# A minibinder against a Meloidogyne galectin

The target was a galectin, or possibly one domain of it, from the root-knot nematode Meloidogyne.

Target sequence: MKNCFKPFVDFRKLGFGRGFAPTKRIIIFGTPLAKPESFSINIGALGKLLVNADVLFHFSPRFDEKQVILNSWITGRGWEREERSGDFPFKVGEPFVLEFIATEDSIDVNVNNKFFVNFARYDLKYVSQMVIEGGIQVSSVILCKWKGM

Starting minibinder, 93 residues: SGYTNEQMFLYVKNLLKERIREVGESEDVAPDFDALAKLREVSRTFAEIIAEIDKSLSAIEQVEVFERKVDERLGDILEEVGFDVKMIQYPEN

This is the structural model for those sequences.
């Protein structure tokens, strides 16, 4: 068993553009590992996340607690106040579809085509990357936006 | 066509939801036959997938084949319905 690669998405190098605003969406196809403890998805500014670049959107399913943690990490301050969901839509070993949909000033999160939560703390016009870590096998990531004309 | 590009994206999402749905899920995840027919009209890739499914297979096997083929070609379907798409595949461990 091997957990050798940390999925990393650089918006600019992919030609997706800086920022996460309408009409952008991110779709993640993944499966929680057998004993996952947790996994996390961090969307943040240019730089080294959790070191010298802000994580404006942190999404972390915690399997031991059966809760999803939402937060932000700000350079010089660290983690802010956690927001917790009482629903837990992930199951060990079961593939899921996770979707982040940019709204004007927030992110809507769907799990398996069902609305899960909205996170409205910071606008995301300065984000440039997404990093996925932890007890998850990611099969694919799709970044899409409406062909905007 | 009577569908907007946002409506077509929602229909593709519904197909993804059915691909991973558990037995006994809500009726609001059931296929909308008119919507599926419209998706086949606007997405050549989706129409090809439907045509490739071996109808002699059991219902469960047909769903499994459908889900795999849609997953493999979701980016093409999304582009055909009007999205600018970047896709990254990750190898199995």
């Amino acid at each position: 068993m091997k957990n050798c690669f940390k999925p990393f998405v650089d918006f600019r190098k992919l030609g997706f553009g800086r920022g996460f605003a309408p009409t952008k969406r991110i779709i993640i196809f993944g499966t929680p590992l057998a004993k996952p403890e947790s996994f996390s998805i961090n969307i943040g500014a240019l730089g080294k996340l959790l070191v010298n670049a802000d994580v404006l959107f942190h999404f972390s399913p915690r399997f031991d607690e059966k809760q999803v943690i939402l937060n932000s990490w700000i350079t010089g301050r660290g983690w802010e106040r956690e927001e917790r969901s009482g629903d837990f839509p992930f199951k060990v070993g079961e593939p899921f579809v996770l979707e982040f949909i940019a709204t004007e000033d927030s992110i809507d999160v769907n799990v398996n085509n069902k609305f899960f939560v909205n996170f409205a703390r910071y606008d995301l016009k300065y984000v440039s990357q997404m990093v996925i870590e932890g007890g998850i096998q990611v099969s694919s990531v799709i970044l899409c936006k409406w062909k905007g004309m | 066509s009577g569908y907007t590009n946002e409506q077509m994206f929602l229909y593709v999402k519904n197909l993804l939801k059915e691909r991973i749905r558990e037995v006994g899920e809500s009726e609001d995840v059931a296929p909308d036959f008119d919507a599926l027919a419209k998706l086949r009209e606007v997405s050549r890739t989706f129409a090809e997938i439907i045509a490739e499914i071996d109808k002699s297979l059991s219902a469960i096997e047909q769903v499994e084949v459908f889900e795999r083929k849609v997953d493999e070609r979701l980016g093409d379907i999304l582009e055909e319905v009007g999205f600018d798409v970047k896709m990254i595949q990750y190898p199995e461990n």

The site lay along the target's C-terminal strand and the neighboring sheet surface. The binder's single strand paired with it through backbone hydrogen bonds to Ser139, Val141, Leu143, Lys145 and Lys147, while binder Leu74, in helix 3, rested on the target's Phe29 and Ile142. All structures were predicted, and every change in binding was a computational model's judgment of them, not a measurement.

Each variant was made from the best design so far, called the parent sequence, and compared with it. All substitutions were in the binder.

## Helix 1 and the start of the binder's strand

Asparagine 14, in helix 1, only grazed the target's Asn113 and was changed to glutamine. The variant scored below the parent sequence. The model could no longer place the binder with confidence. Glutamine keeps the amide and adds just one methylene, and so faint a contact did not explain the loss.

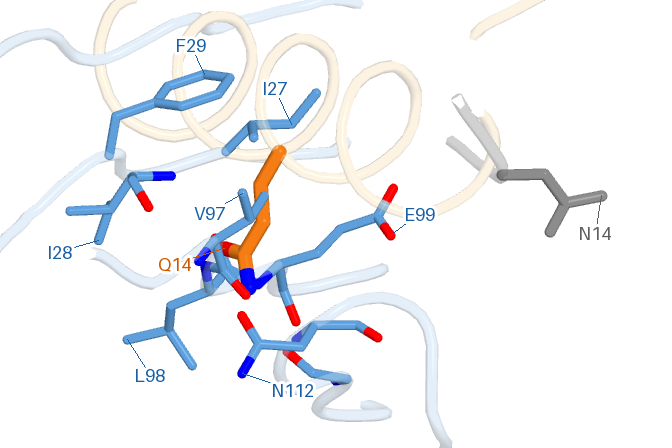
Asparagine 14 to glutamine, overlaid on the earlier pose near target Ile27, Phe29 and Glu99, with the old side chain gray, the new one orange and target residues blue. These views use one predicted model apiece and draw its polar contacts as dashes; the text follows the consensus of the predictions, so the two can differ.

Three substitutions came together: arginine 19 to leucine, glutamate 22 to alanine and phenylalanine 83 to leucine. The first two positions, in helix 1, had no lasting target contact, whereas Phe83, in the strand, packed against the target's Cys144, Lys145 and Trp146. This combination came out behind in the prediction, with no reliable pose. Losing the ring was a plausible cause, but it could not be separated from the helix changes.

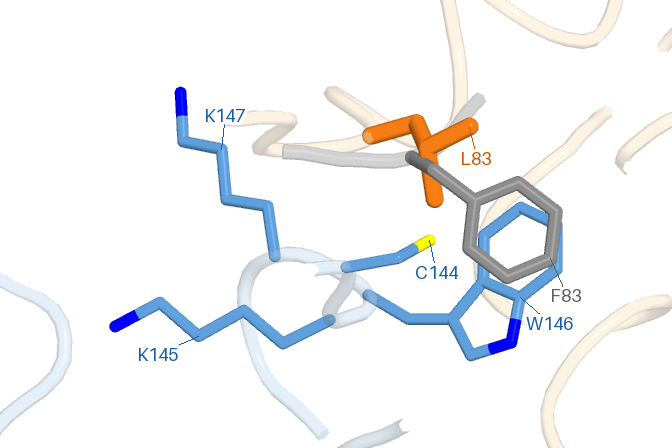
Phenylalanine 83 to leucine, with target Cys144, Lys145, Trp146 and Lys147.

Asparagine 5, early in helix 1 and without a regular partner on the target, became aspartate. The prediction was essentially unchanged. Asp5 lay against the target's Trp146, and binder Lys86 reached target Phe16, but these additions brought no evident benefit and the substitution was not kept.

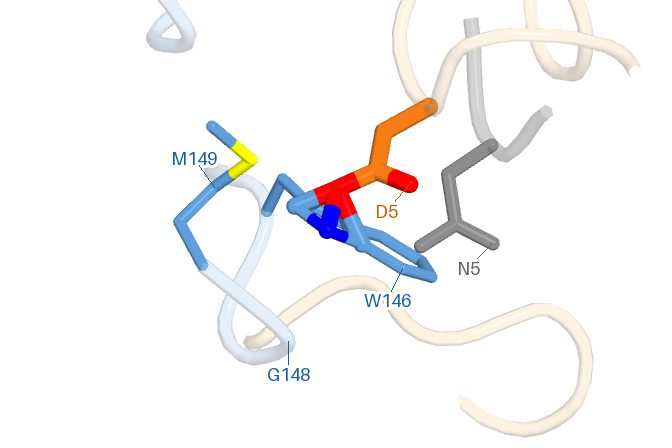
Asparagine 5 to aspartate, with the old binder overlaid on the new pose beside target Trp146, Gly148 and Met149.

Phenylalanine 83 to methionine, made alone, replaced the ring lying on the target's Cys144, Lys145 and Trp146 with a flexible chain. It scored below the parent sequence, and the binder's placement became uncertain. Methionine is hydrophobic and similar in volume, which suggested that the flat, rigid shape of the ring also mattered.

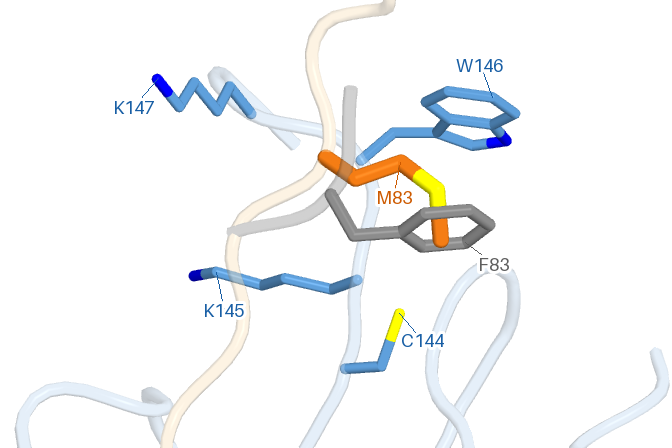
Phenylalanine 83 to methionine, near target Cys144, Lys145 and Trp146.

Phenylalanine 83 to histidine offered the same target patch a different ring. The prediction put this variant behind, again without a dependable pose. Histidine is smaller and more polar, and probably could not supply the same broad nonpolar face.

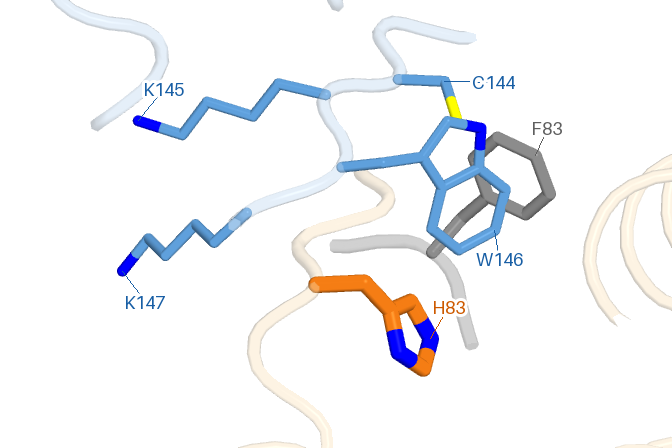
Phenylalanine 83 to histidine, beside target Cys144, Lys145 and Trp146.

Phenylalanine 83 to glutamate brought a negative charge to that patch, near the target's Lys145 and Lys147. The variant scored below the parent sequence. No trustworthy pose emerged, so any attraction to the lysines apparently failed to replace the ring's packing. The parent sequence was still the starting design.

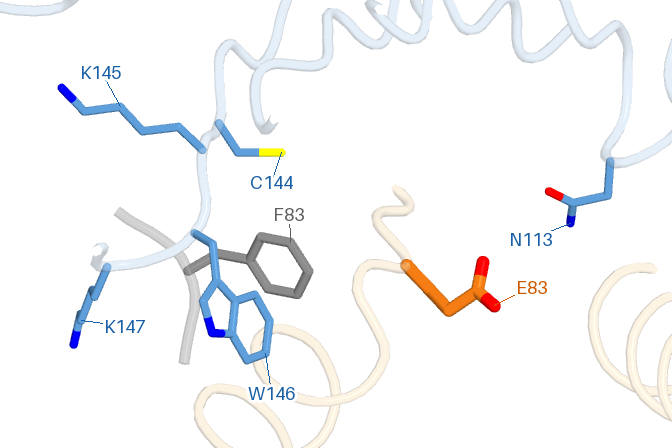
Phenylalanine 83 to glutamate, overlaid on the earlier pose with target Asn113 and Cys144 through Lys147.

## The helices and strand position 84

Lysine 17, a helix 1 residue with no sustained target contact, was changed to glutamate. This variant came out far ahead in the prediction and became the parent sequence. Glu17 made no steady contact either, but the binder shifted. Its Tyr3, Met8 and Tyr11 gained packing on the target's Phe96, Ile142 and Phe29, respectively, while its Leu74 and Met87 lost contact with Ile142.

Helix 1 and the preceding loop thus engaged the target's hydrophobic sheet surface. The charge reversal may have favored this arrangement through electrostatics within the binder or at a distance, but the contacts did not reveal how.

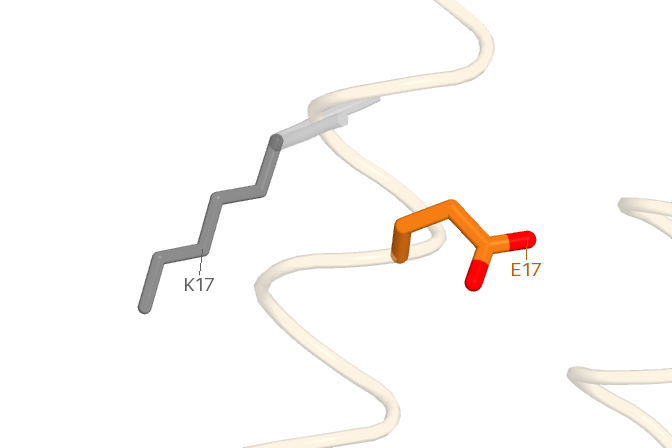
Lysine 17 to glutamate, with the old binder overlaid on the new pose and no target residue close enough to draw.

Methionine 8 to lysine, lysine 13 to arginine and aspartate 84 to isoleucine were combined. In helix 1, Met8 had packed on the target's Phe29 and Ile142, and Lys13 had no stable contact. Asp84, in the strand, had lain against target Lys145 and Lys147, forming a salt bridge and a backbone hydrogen bond with Lys145. The variant scored above the parent sequence, and all three substitutions were carried forward.

Lys8 still packed on Phe29 and now hydrogen-bonded to the target's Ser139 and Ser140, a suitable setting for a long nonpolar stem with a polar tip. Ile84 gave up the salt bridge but kept the backbone bond and added packing on target Phe16. Isoleucine also favors strand conformations. Arg13 remained unengaged. Elsewhere, binder Tyr11 gained packing on target Glu99 and a hydrogen bond to Asn113, and binder Leu15 met target Cys144. Positions 8 and 84 both offered plausible explanations, but neither was isolated.

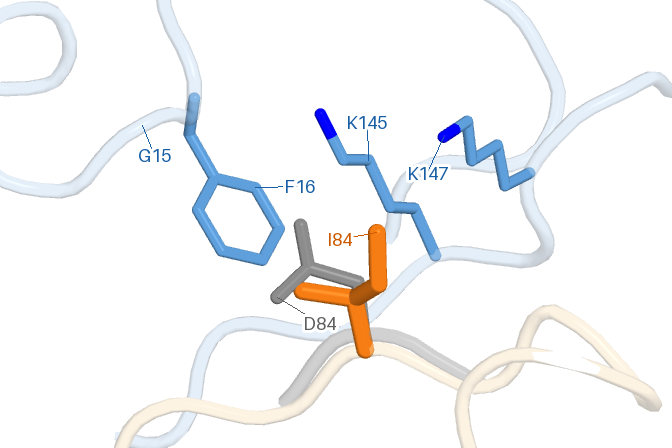
Aspartate 84 to isoleucine, with target Gly15, Phe16, Lys145 and Lys147.

Glutamate 22, in helix 1 and free of steady target contacts, was replaced by glutamine. The variant scored about level with the parent sequence and was set aside. Gln22 found no partner either, so this charge seemed to matter little.

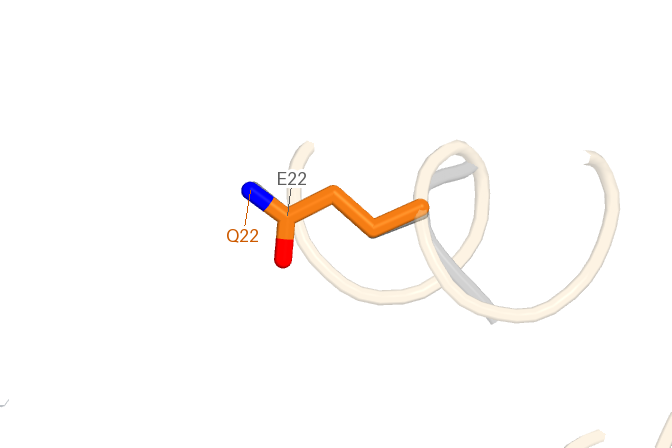
Glutamate 22 to glutamine, with no target residue near enough to show.

In helix 3, glutamate 64 to lysine reversed the charge of another residue without a persistent target contact. It came out neither ahead nor behind and was not kept. Lys64 also stayed unengaged. Alongside the result at position 17, this suggested that the effect of a charge depended on where it sat.

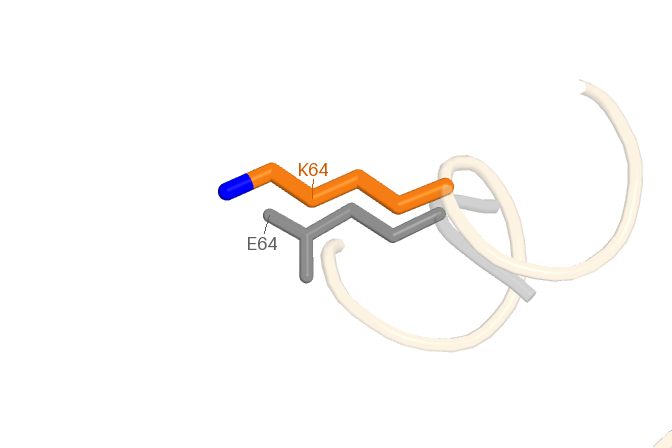
Glutamate 64 to lysine, with no target residue within drawing range.

## The C-terminal half of the binder's strand

Tyrosine 90 was changed to methionine. The tyrosine had packed against the target's Pro7 and Val138 through Val141, hydrogen-bonded to the backbone of Phe8, and paired backbone to backbone with Ser139. The two sequences scored about the same, and tyrosine stayed.

Met90 preserved the pairing and most of the packing, but not the Phe8 bond or the Ser140 contact. Binder Pro91 lost its hydrogen bond to target Gln137, while binder Asn93 met target Asn3. A sizeable nonpolar side chain appeared sufficient here.

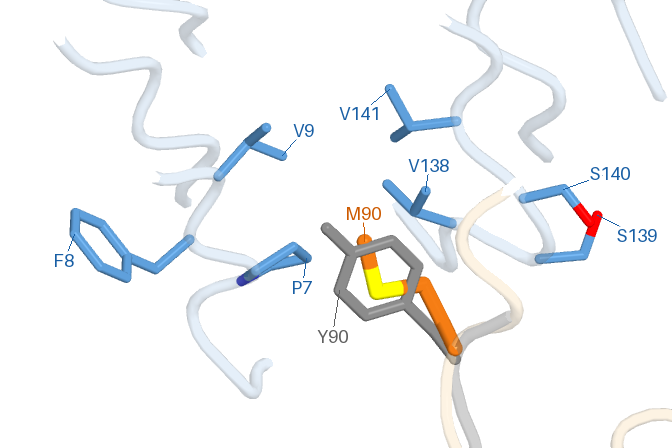
Tyrosine 90 to methionine, among target Pro7, Phe8, Val9 and Val138 through Val141.

Isoleucine 88, which packed on the target's Val9 and Leu14 and paired with the backbone of Val141, was shortened to valine. The prediction hardly moved, and the parent sequence was retained. Val88 kept the backbone bond but lost the packing, and binder Glu79 gained a salt bridge to target Lys147. Either that packing contributed little or the new salt bridge offset its loss.

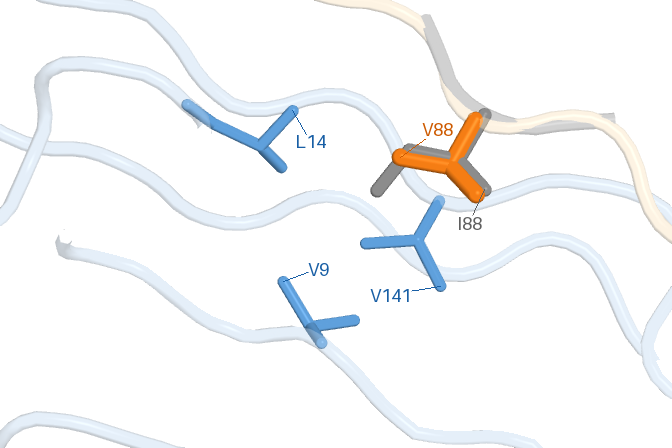
Isoleucine 88 to valine, with target Val9, Leu14 and Val141.

## The N-terminus, helix 2 and the strand

Tyrosine 3 to arginine, asparagine 5 to tyrosine and isoleucine 84 to aspartate were made together. Tyr3, in the N-terminal loop, had rested on the target's Phe29, Pro95, Phe96 and Val97. Asn5 had just brushed target Ser140, and Ile84 had packed on target Phe16, Lys145 and Lys147. The variant came out behind in the prediction.

Arg3 barely reached Pro95, Tyr5 made no lasting contact, and Asp84 lost Phe16 while keeping its backbone bond. Binder Gln7 picked up Pro95 and Phe96, but the binder also lost Lys8's packing on Ser140, Tyr11's bond to Asn113 and Val12's packing on Ile142. Placing charges against two hydrophobic patches was the likely cost, though its division among the substitutions was unknown.

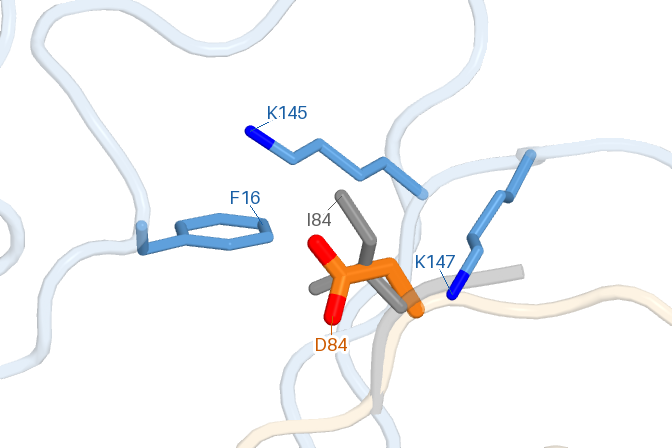
Isoleucine 84 to aspartate, beside target Phe16, Lys145 and Lys147.

Leucine 36, in helix 2, had no steady contact with the target and was changed to glutamate. This variant scored above the parent sequence and replaced it. Glu36 made no steady contact either. Binder Arg19, however, gained a hydrogen bond to the backbone of target Lys147, and binder Lys86 packed on target Leu14. Binder Tyr11 lost its packing on Glu99 and its bond to Asn113, and binder Leu16 left target Trp146. The effect was presumably indirect, and this mixed exchange of contacts did not explain it.

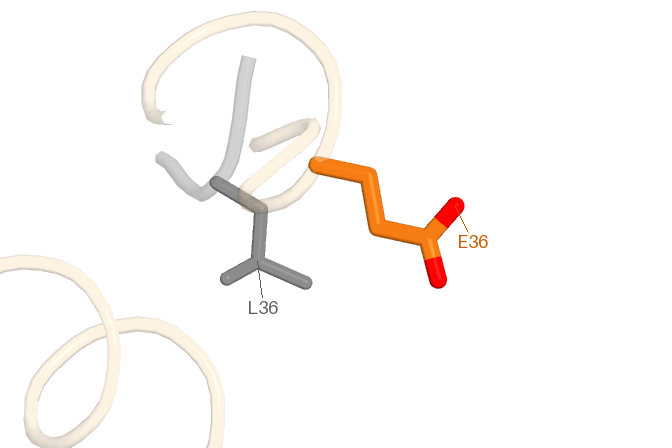
Leucine 36 to glutamate, with the old binder overlaid on the new pose and no target residue near enough to draw.

Three adjacent strand residues changed at once: phenylalanine 83 to tyrosine, isoleucine 84 to threonine and valine 85 to alanine. On the target, Phe83 had packed on Trp146, Ile84 on Phe16, Lys145 and Lys147, and Val85 on Cys144. The prediction placed the combination behind the parent sequence.

Tyr83 packed on Trp146 and Cys144, consistent with a six-membered ring fitting there, and binder Tyr11 regained its bond to Asn113. Thr84 kept its backbone bond but lost Phe16 and Lys147, while Ala85 only skimmed target Leu143 and Cys144. The thinner packing at 84 and 85 was a likely cause, although no single substitution could be blamed.

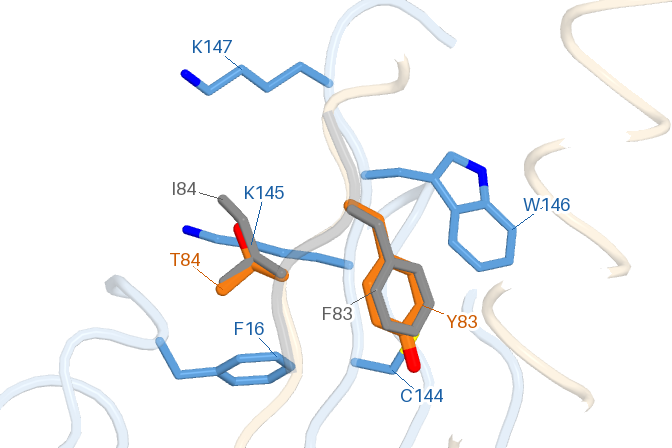
Isoleucine 84 to threonine and phenylalanine 83 to tyrosine, with target Phe16 and Cys144 through Lys147.

Valine 85 to leucine enlarged the side chain resting on the target's Cys144. It scored far below the parent sequence, and the model found no convincing pose. Leucine is longer and lacks valine's strand-favoring branch next to the backbone, so it may have crowded the site or disturbed the pairing. Together with alanine's sparse contact, this suggested a narrow size preference.

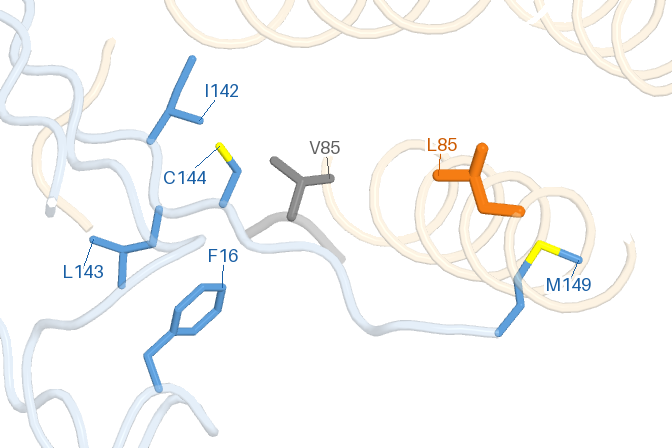
Valine 85 to leucine, overlaid on the earlier pose near target Phe16, Ile142, Leu143, Cys144 and Met149.

Glutamine 89, in the strand, hydrogen-bonded to the target's Ser140 and to the backbone of Ser139, and was changed to threonine. The variant scored roughly even with the parent sequence and was not adopted. Thr89 kept only the Ser140 bond. Binder Pro91 gained a backbone hydrogen bond to target Gln137, while binder Tyr90 lost packing on both serines. A shorter polar side chain seemed adequate.

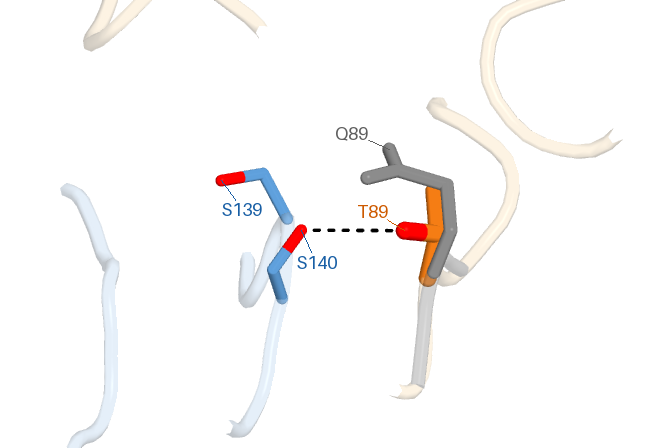
Glutamine 89 to threonine, with target Ser139 and Ser140.

## The resulting design and the target's preferences

The best design carried methionine 8 to lysine, lysine 13 to arginine, lysine 17 to glutamate, leucine 36 to glutamate and aspartate 84 to isoleucine. It scored far above the starting design, with a confidently predicted interface.

Final sequence: SGYTNEQKFLYVRNLLEERIREVGESEDVAPDFDAEAKLREVSRTFAEIIAEIDKSLSAIEQVEVFERKVDERLGDILEEVGFIVKMIQYPEN

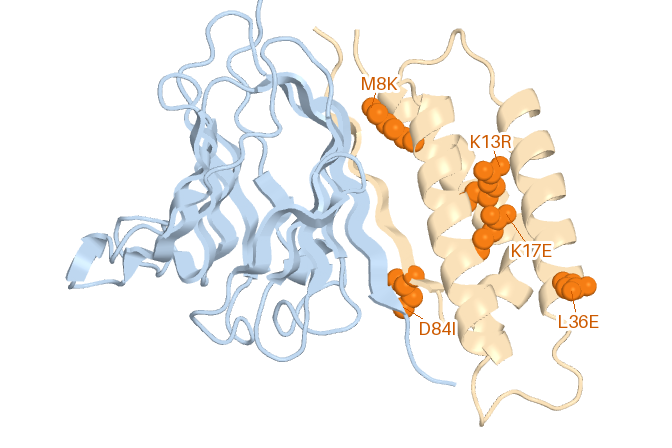
The whole final complex, with the target pale blue, the binder pale orange and side chains that differ from the start as orange spheres.

The predictions favored a binder strand, running from Gly82 to Tyr90, paired with the target's edge from Lys147 to Ser139. Its most sensitive positions were 83, where phenylalanine lay against target Trp146, and 85, where compact valine covered target Cys144. The better designs had hydrophobic isoleucine at 84, reaching target Phe16. The other end was more tolerant, accepting isoleucine or valine at 88, glutamine or threonine at 89, and tyrosine or methionine at 90.

The favored pose also covered the adjoining sheet. Binder Tyr3 lay on the target's Phe29 and Pro95 through Val97, while binder Tyr11 packed on Ile27, Phe29 and Val97 and hydrogen-bonded to Glu99. Binder Lys8 reached the target's Ser139 and Ser140, Leu15 packed on Cys144, Glu18 formed a salt bridge with Arg25, and Arg19 met Trp146 and Lys147. Away from direct contact, glutamate was preferred at binder positions 17 and 36.

The predictions argued against methionine, histidine or glutamate at 83, leucine at 85 and glutamine at 14. Less certainly, since these were tested only in combinations, they disfavored arginine at 3, leucine at 83, polar residues at 84 and alanine at 85.